User: The target is the bacterial Mu-like prophage protein gp37: MTPYADNILACYPALIERLAAVPGVKRVLEAPDLEALAADRRIRPDDGAVYLVFDGFTPAETAGNAANLALKLSFSVILAKRQYAPNKMQYGQDGAGETLTALIRAMQGFVPKNADGQSLAAAPFSARAALPITYDEGYAFFPLRFETSVVITMKRR

The starting nanobody is: QVQLVESGGGLVQAGGSLRLSCAASGFTGTIPTMGWYRQAPGKEREFVAAIYGTGSSAYYADSVKGRFTISRDNAKNTVYLQMNSLKPEDTAVYYCAVSDEYGNVYGQDYDYWGQGTQVTVSS

Computed backbone of the complex, before any changes:
């Protein structure tokens, strides 16, 4: 039985650890969604913080048969960068581009595994279209998106 | 309320081995990040090794790769550093560090630090 057969989020701890190790990432934190993150005055991101959002799941386009259901899992990986001066060339001068590139390289093709070498997802992670950059309270938020899949088997026992 | 207690330091001849332990108390659940740092006299504190909560992701400074092994026992909230093939340049005070967050292993912004344990490697 695959690790994700009884836990569609079996990959989540490995995802956090993968992201935390990326050069330029200060720490990985959780957020309910990008809008709440940008609007929440109580959140004071560090420069280089990454906020991880589980965006939910949908059935795969070629939906599974009666014995199996394939789900696409979507995650937003949101890099926060401090905006010291409005209207400056912040994307090229403060390392944001390098960190975004490192995040993409870490995630594209990533196969999460447990200690036994079992895959924690049915497909490697793949990049999806990013969301627009959001600016709030001296920070810029760069929302990258990534997708993987799991398969739920409906057989009992 | 959080306490880190290191043990296992001492004097050893070059080529020898030591095992450091660090027991963390005051936490509930799995500690996201645990690591070891060291500081030799007159030098800045430097990264040695770190391990994330699953125990499957471990990272080492280049100077210790292949000689040191970090591991953790989540039932005891204890991190270990097995140090083999010790060299005189490994002489330092070794500090345990932990974080309540998944922080970058190469940074020094850990939330809690131990008092350190001396490791001395004689030639």
């Amino acid at each position: 039985m695959t690790p994700y057969a009884d836990n569609i989020l079996a990959c989540y701890p490995a995802l956090i650890e993968r992201l935390a190790a990326v050069p330029g990432v200060k720490r990985v934190l959780e957020a309910p969604d990008l809008e709440a993150l940008a609007a929440d005055r109580r959140i004071r991101p560090d420069d280089g913080a990454v906020y991880l959002v589980f965006d939910g799941f949908t059935p795969a386009e070629t939906a599974g048969n009666a014995a199996n259901l394939a789900l696409k899992l979507s995650f937003s990986v949101i890099l926060a960068k401090r905006q010291y001066a409005p209207n400056k060339m912040q994307y090229g001068q403060d390392g944001a581009g390098e960190t975004l590139t490192a995040l993409i390289r870490a995630m594209q093709g990533f196969v999460p595994k447990n200690a036994d070498g079992q895959s924690l997802a049915a497909a490697p992670f793949s990049a999806r279209a990013a969301l627009p950059i959001t600016y709030d309270e001296g920070y810029a938020f760069f929302p990258l998106r990534f997708e993987t899949s799991v398969v739920i088997t409906m057989k009992r026992r | 309320q959080v306490q880190l207690v290191e043990s296992g330091g001492g004097l050893v001849q070059a080529g020898g081995s030591l095992r450091l332990s660090c027991a963390a108390s005051g936490f509930t659940g799995t500690i996201p990040t645990m690591g070891w740092y060291r500081q030799a006299p007159g030098k800045e504190r430097e990264f040695v090794a770190a391990i994330y909560g699953t125990g499957s992701s471990a990272y080492y400074a280049d100077s210790v790769k292949g000689r040191f092994t970090i591991s953790r026992d989540n039932a005891k909230n204890t991190v270990y550093l097995q140090m083999n093939s010790l060299k005189p340049e490994d002489t330092a005070v070794y500090y345990c560090a932990v974080s309540d967050e998944y922080g970058n292993v190469y940074g020094q912004d850990y939330d809690y630090w131990g008092q350190g344990t001396q490791v001395t490697v004689s030639s």

Where do they meet?

Reply: The nanobody's CDR2 lies against a target helix. G53, T54 and S57 hydrogen-bond to target E17, Y52 rests on E17 and A20, and Y59 on A21. In CDR3, Y102 and N104 pair backbone to backbone with target V28 and K26, and E101 forms a salt bridge with target R27. Numbering is sequential along each chain, not an antibody scheme. All structures and shifts in binding here come from computation, not experiment.

User: What does V105→P do in CDR3?

Reply: V105 has no lasting contact with the target. With proline the modelled interface improves, and this becomes the parent sequence. P105 sits against target A21, although binder N104 loses its hydrogen bonds to the backbone of target A20, V22 and V25. The ring probably suits the small, nonpolar alanine while stiffening the loop.

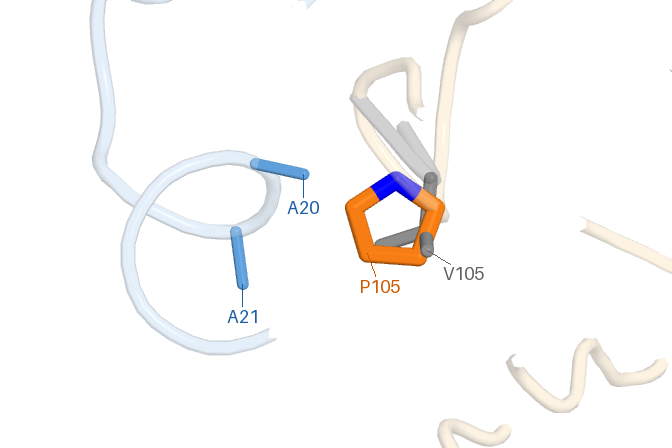
V105→P beside target A20 and A21, with the old side chain gray, the new one orange and target residues blue. Dashes in these pictures mark polar contacts in a single prediction; the text goes by what most predictions agree on, which may be fewer bonds.

User: And Y52→F/G53→R in CDR2?

Reply: Y52 lies against target E17 and A20, and the G53 backbone bonds to E17. The pair gives a far poorer predicted binder and is dropped. Both positions keep their contacts, while binder T54 loses touch with target P13. That small difference hardly explains so large a fall.

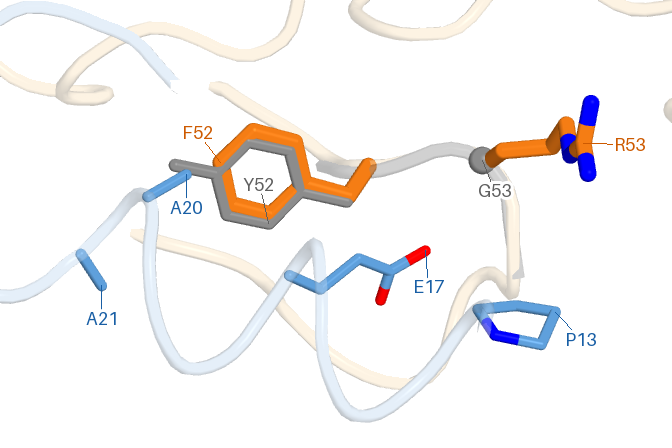
Y52→F/G53→R with target P13, E17, A20 and A21.

User: What about Y52→L/G53→D?

Reply: The same contacts with target E17 and A20 are involved. This variant is expected to be a much weaker binder, so the parent sequence stays. No reliable pose emerges. Leucine may cover the helix less well than a ring, or aspartate may repel E17, but the step cannot separate these effects.

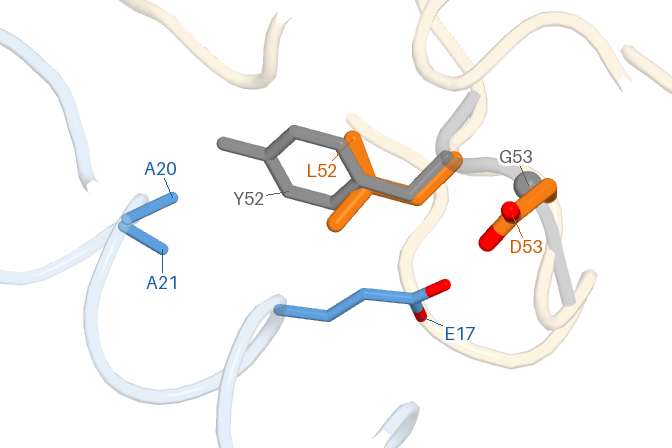
Y52→L/G53→D laid onto the earlier design's pose, near target E17, A20 and A21.

User: How does T30→L/G103→I fare?

Reply: T30 in CDR1 makes no regular target contact, and G103 in CDR3 only grazes target A20, K26 and R27. The result is a better predicted binder, and both swaps join the parent sequence. I103 leans on target R27, binder E101 shifts its packing from R27 to L29, and binder N104 regains bonds to A20 and V22. Isoleucine plausibly fits the nonpolar stem of the arginine and steadies the loop. L30 still has no settled contact, though neither swap is tested alone.

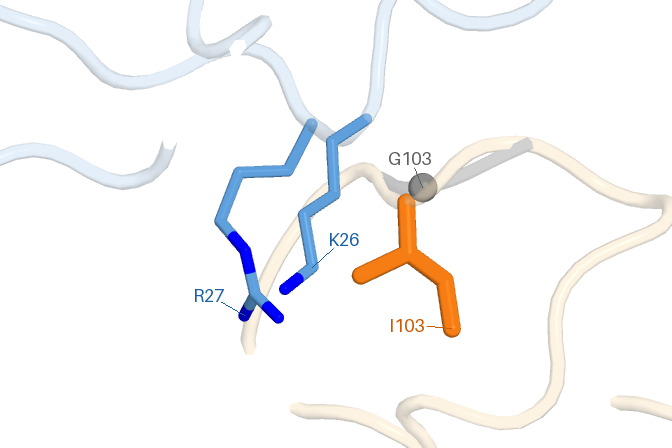
G103→I beside target K26 and R27.

User: What happens with S57→P/N104→W?

Reply: S57 touches and hydrogen-bonds to target E17. N104 at this point bonds to the backbone of target A20, V22 and V25, and both touches and pairs with K26. Predicted binding is about unchanged, and neither swap is kept. P57 lets go of E17, while W104 meets A21 and retains the backbone pairing. New packing may offset the lost hydrogen bonds.

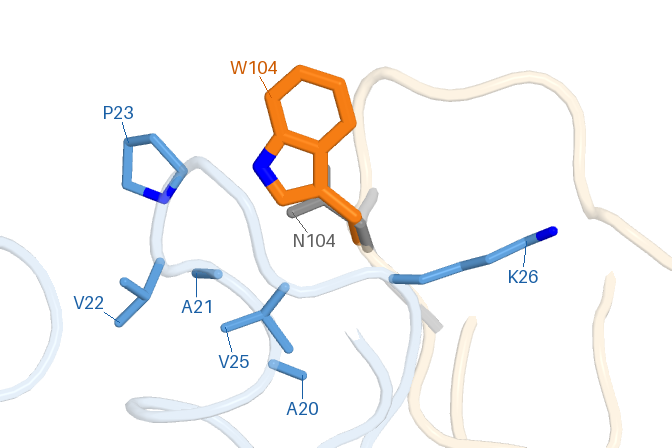
N104→W among target A20, A21, V22, P23, V25 and K26.

User: Suppose the swap is G55→A.

Reply: G55, in CDR2, has no consistent partner on the target. The modelled interface deteriorates, so glycine stays. A55 reaches target P13 and A14, and the backbone of binder residues 55 to 57 bonds to E17. However, G53 loses its bond to E17, and T54 its side-chain bond and packing there. Glycine probably permits a loop shape that holds the glutamate more favorably.

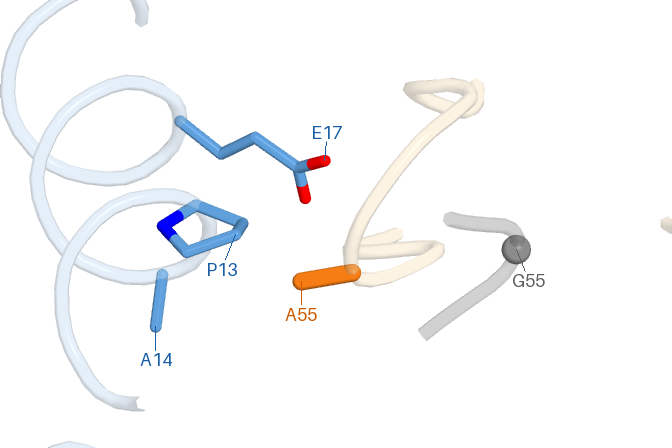
G55→A with target P13, A14 and E17, the old binder laid onto the new pose.

User: What does G53→R do alone?

Reply: G53 meets target E17 through its backbone. The variant is a comparable predicted binder and is not carried forward. R53 makes the same backbone bond and no salt bridge, so the positive charge seems to go unused despite the nearby glutamate.

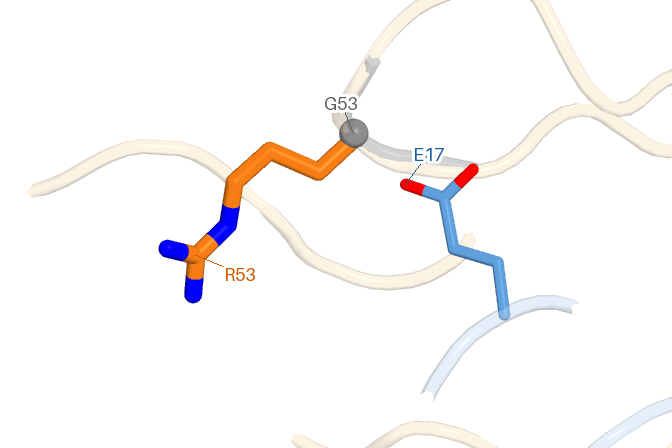
G53→R next to target E17.

User: And T54→E/G55→A?

Reply: T54 touches target P13 and E17, bonding to E17 through both side chain and backbone, while G55 has no stable contact. Together the swaps make a poorer predicted binder and are set aside. E54 keeps only the P13 contact and the backbone bond, and A55 touches target A14. Backbone bonding to E17 shifts from binder G53 to A55 and S57. A carboxylate beside E17 may be unwelcome, but G55→A is unfavorable by itself, so the share due to E54 is unclear.

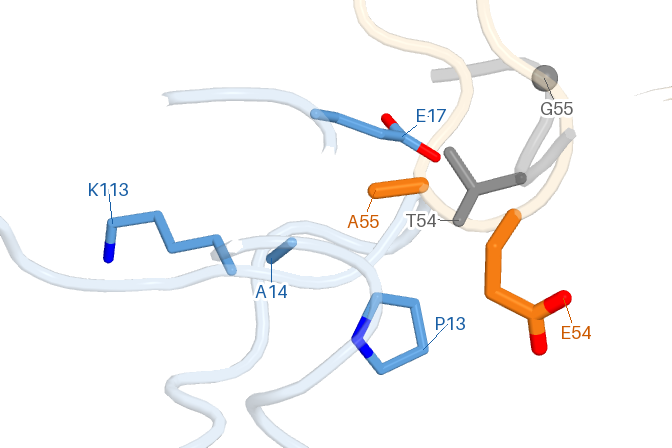
T54→E/G55→A with target P13, A14, E17 and K113.

User: In CDR3, what about Y102→E?

Reply: Y102 lies across target I16 and E17 and pairs with the backbone of V28. The modelled interface deteriorates sharply, and tyrosine stays. The variant cannot be placed with confidence. A likely reason is that it removes a broad cover for nonpolar I16 and brings negative charge toward E17.

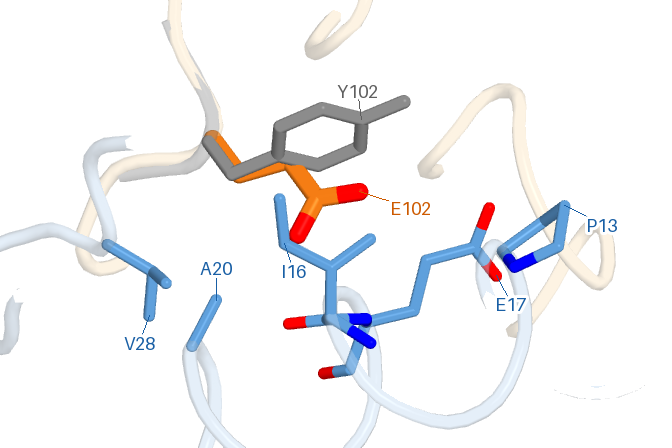
Y102→E laid onto the earlier design's pose, with target I16, E17 and V28 among the residues drawn.

User: What does Y52→F/G53→R do on the current parent sequence?

Reply: Y52 still rests on target E17 and A20, and G53 bonds to E17. This time predicted binding holds roughly level, and the parent sequence is retained. F52 and R53 reproduce those contacts, suggesting that the tyrosine hydroxyl is dispensable here. The same pair is very costly without T30→L/G103→I, so a swap's effect can depend on its background. Perhaps a better seated CDR3 makes CDR2 more tolerant.

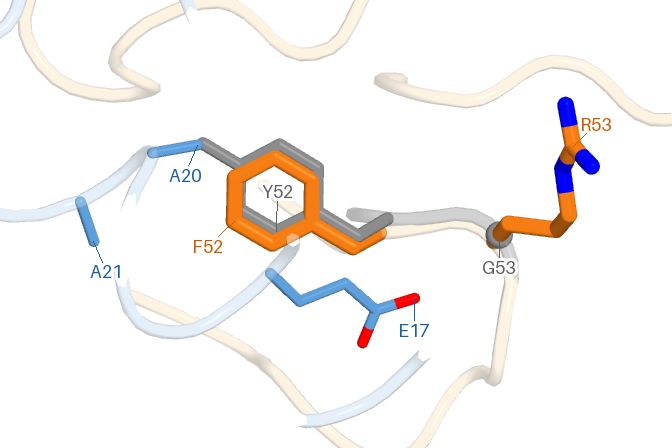
Y52→F/G53→R beside target E17, A20 and A21.

User: And Y52→R?

Reply: This replaces the ring lying on target E17 and A20. Much weaker binding is expected, and the swap is discarded. R52 touches E17 but not A20, binder G53 and T54 lose their backbone bonds to E17, and T54 stops packing there. An aromatic ring seems to support the loop against the helix in a way that a flexible, charged chain does not.

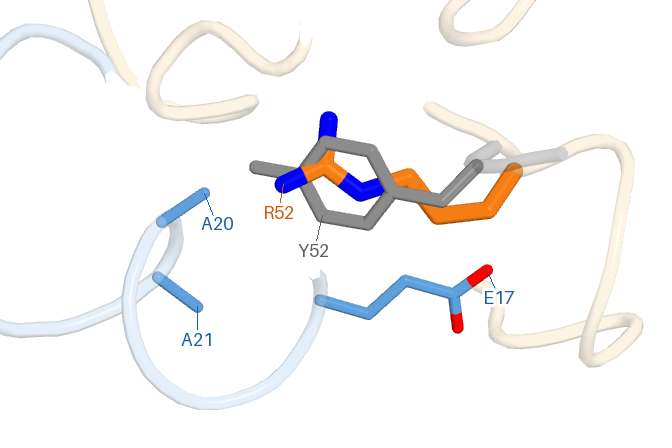
Y52→R near target E17, A20 and A21.

User: How about G53→H/N104→V?

Reply: G53 bonds to target E17, while N104 engages K26 and the backbone of A20, V22 and V25. This is a far poorer predicted binder, leaving the parent sequence in place. The backbones of H53 and V104 keep their bonds, but the asparagine's side-chain contacts vanish and binder E101 leaves target L29. Valine can offer no side-chain hydrogen bond and may be too short to compensate by packing, though histidine could also contribute.

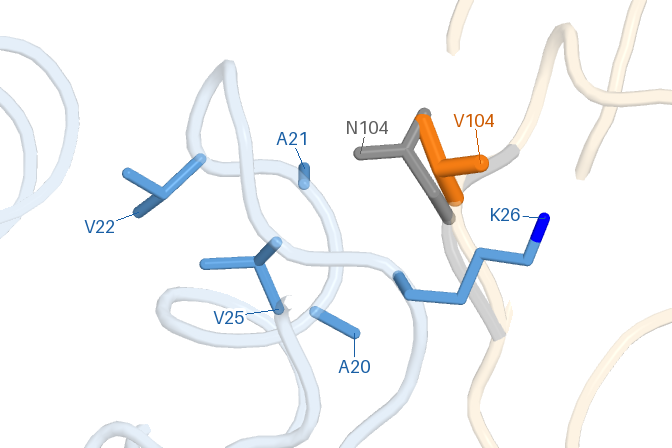
N104→V with target A20, A21, V22, V25 and K26.

User: What does I103→V change?

Reply: I103 leans on target R27. The modelled interface is about as good as before, and isoleucine is retained. V103 also reaches R27, and binder D109 gains contact with target K26. Either branched, nonpolar side chain appears sufficient.

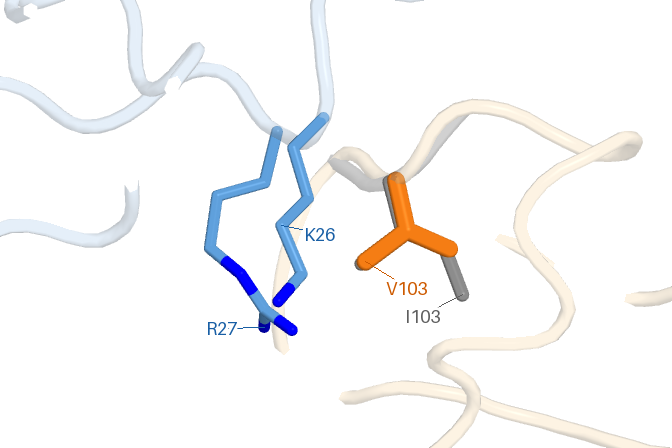
I103→V beside target K26 and R27.

User: And T54→P?

Reply: T54 touches target P13 and holds E17 by packing and hydrogen bonds. The variant is expected to be a weaker binder and is not adopted. P54 keeps only P13, and backbone bonding to E17 moves from binder residues 53 and 54 to 55 through 57. Proline has neither a hydroxyl nor a backbone NH to offer a carboxylate, which probably forces the rearrangement.

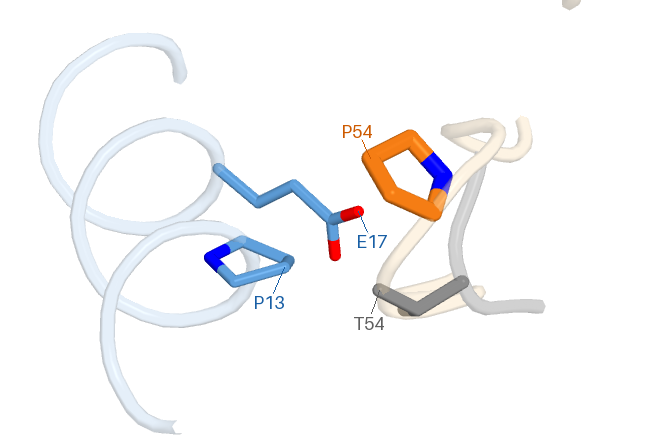
T54→P with target P13 and E17.

User: What about N104→W by itself?

Reply: N104 bonds to the backbone of target A20, V22 and V25, besides touching and pairing with K26. Predicted binding hardly moves, so asparagine stays. W104 preserves the pairing and spreads over target A21, P23 and K26. Its large ring apparently makes up in surface contact what it gives away in hydrogen bonds.

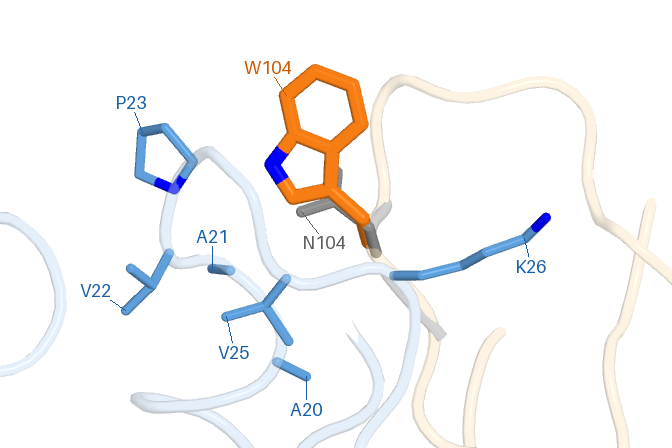
N104→W with nearby target residues, including A21, P23 and K26.

User: How does P105→L fare?

Reply: P105 sits against target A21. With leucine the modelled interface deteriorates greatly, and proline remains. L105 finds no lasting contact, which suggests that being nonpolar is not enough and that proline's compact shape or backbone restraint matters.

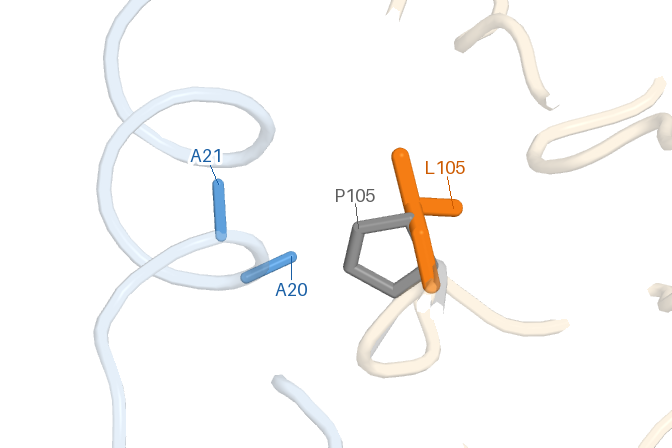
P105→L near target A20 and A21.

User: And N104→R/P105→I?

Reply: N104 holds the target backbone at A20, V22, V25 and K26, and P105 touches A21. A much poorer predicted binder results, and both swaps are dropped. There is no trustworthy pose to read contacts from. Losing proline is a plausible cause, and arginine near target K26 and R27 could add repulsion, but this step isolates neither.

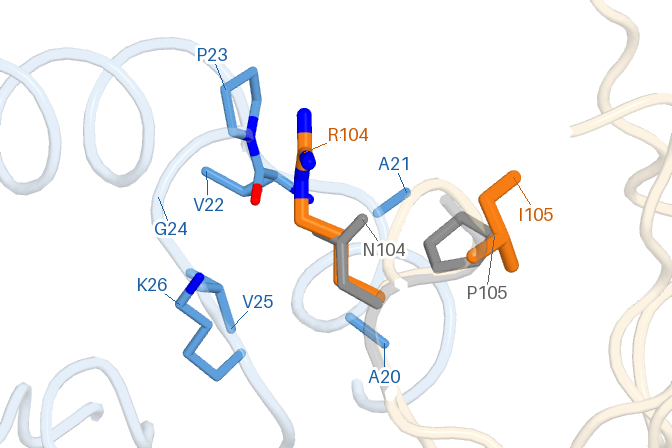
N104→R/P105→I laid onto the earlier design's pose, along target A20 through K26.

User: What comes of S57→R/P105→V?

Reply: S57 touches and hydrogen-bonds to target E17, and P105 meets A21. The variant is expected to bind more weakly, so the parent sequence stands. Neither R57 nor V105 keeps a regular target contact. The return to valine undoes the earlier favorable swap and may account for the decline, leaving the arginine's part uncertain.

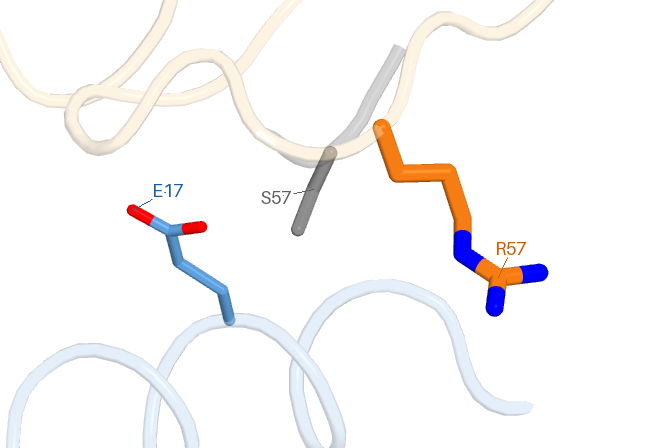
S57→R beside target E17.

User: Which design comes out best overall?

Reply: The one carrying T30→L/G103→I/V105→P, a far better predicted binder than the start, with a confidently modelled interface: QVQLVESGGGLVQAGGSLRLSCAASGFTGLIPTMGWYRQAPGKEREFVAAIYGTGSSAYYADSVKGRFTISRDNAKNTVYLQMNSLKPEDTAVYYCAVSDEYINPYGQDYDYWGQGTQVTVSS

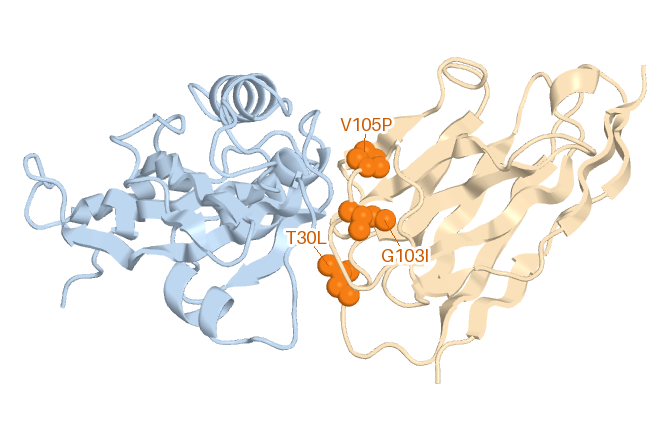
The whole final complex, with the target pale blue, the binder pale orange and the side chains that differ from the start as orange spheres.

User: What does this target want from a binder?

Reply: Around target E17, the predictions favor neutral hydrogen-bond donors in CDR2: the backbone at 53 and 54, and the hydroxyls of T54 and, less certainly, S57. They also favor glycine at 55 and an aromatic ring at 52 over target E17 and A20. Tyrosine is the safer ring, since phenylalanine, paired with R53, is tolerated in only one background.

In CDR3 they favor Y102 over target I16 and E17, isoleucine or valine at 103 against R27, and proline at 105 against A21. Position 104 pairs with the backbone of target K26 and accepts either asparagine for hydrogen bonding or tryptophan for packing. Binder E101 and D109 form salt bridges with target R27, though no step tests them.

The predictions argue against arginine at 52, glutamate at 102, proline at 54, alanine at 55 and replacing P105. Acidic residues at 53 or 54, leucine at 52, and valine or arginine at 104 are also suspect, though seen only alongside other swaps. Placing arginine near target E17 brings no predicted gain, so loop shape and close fit appear to matter more there than opposite charge.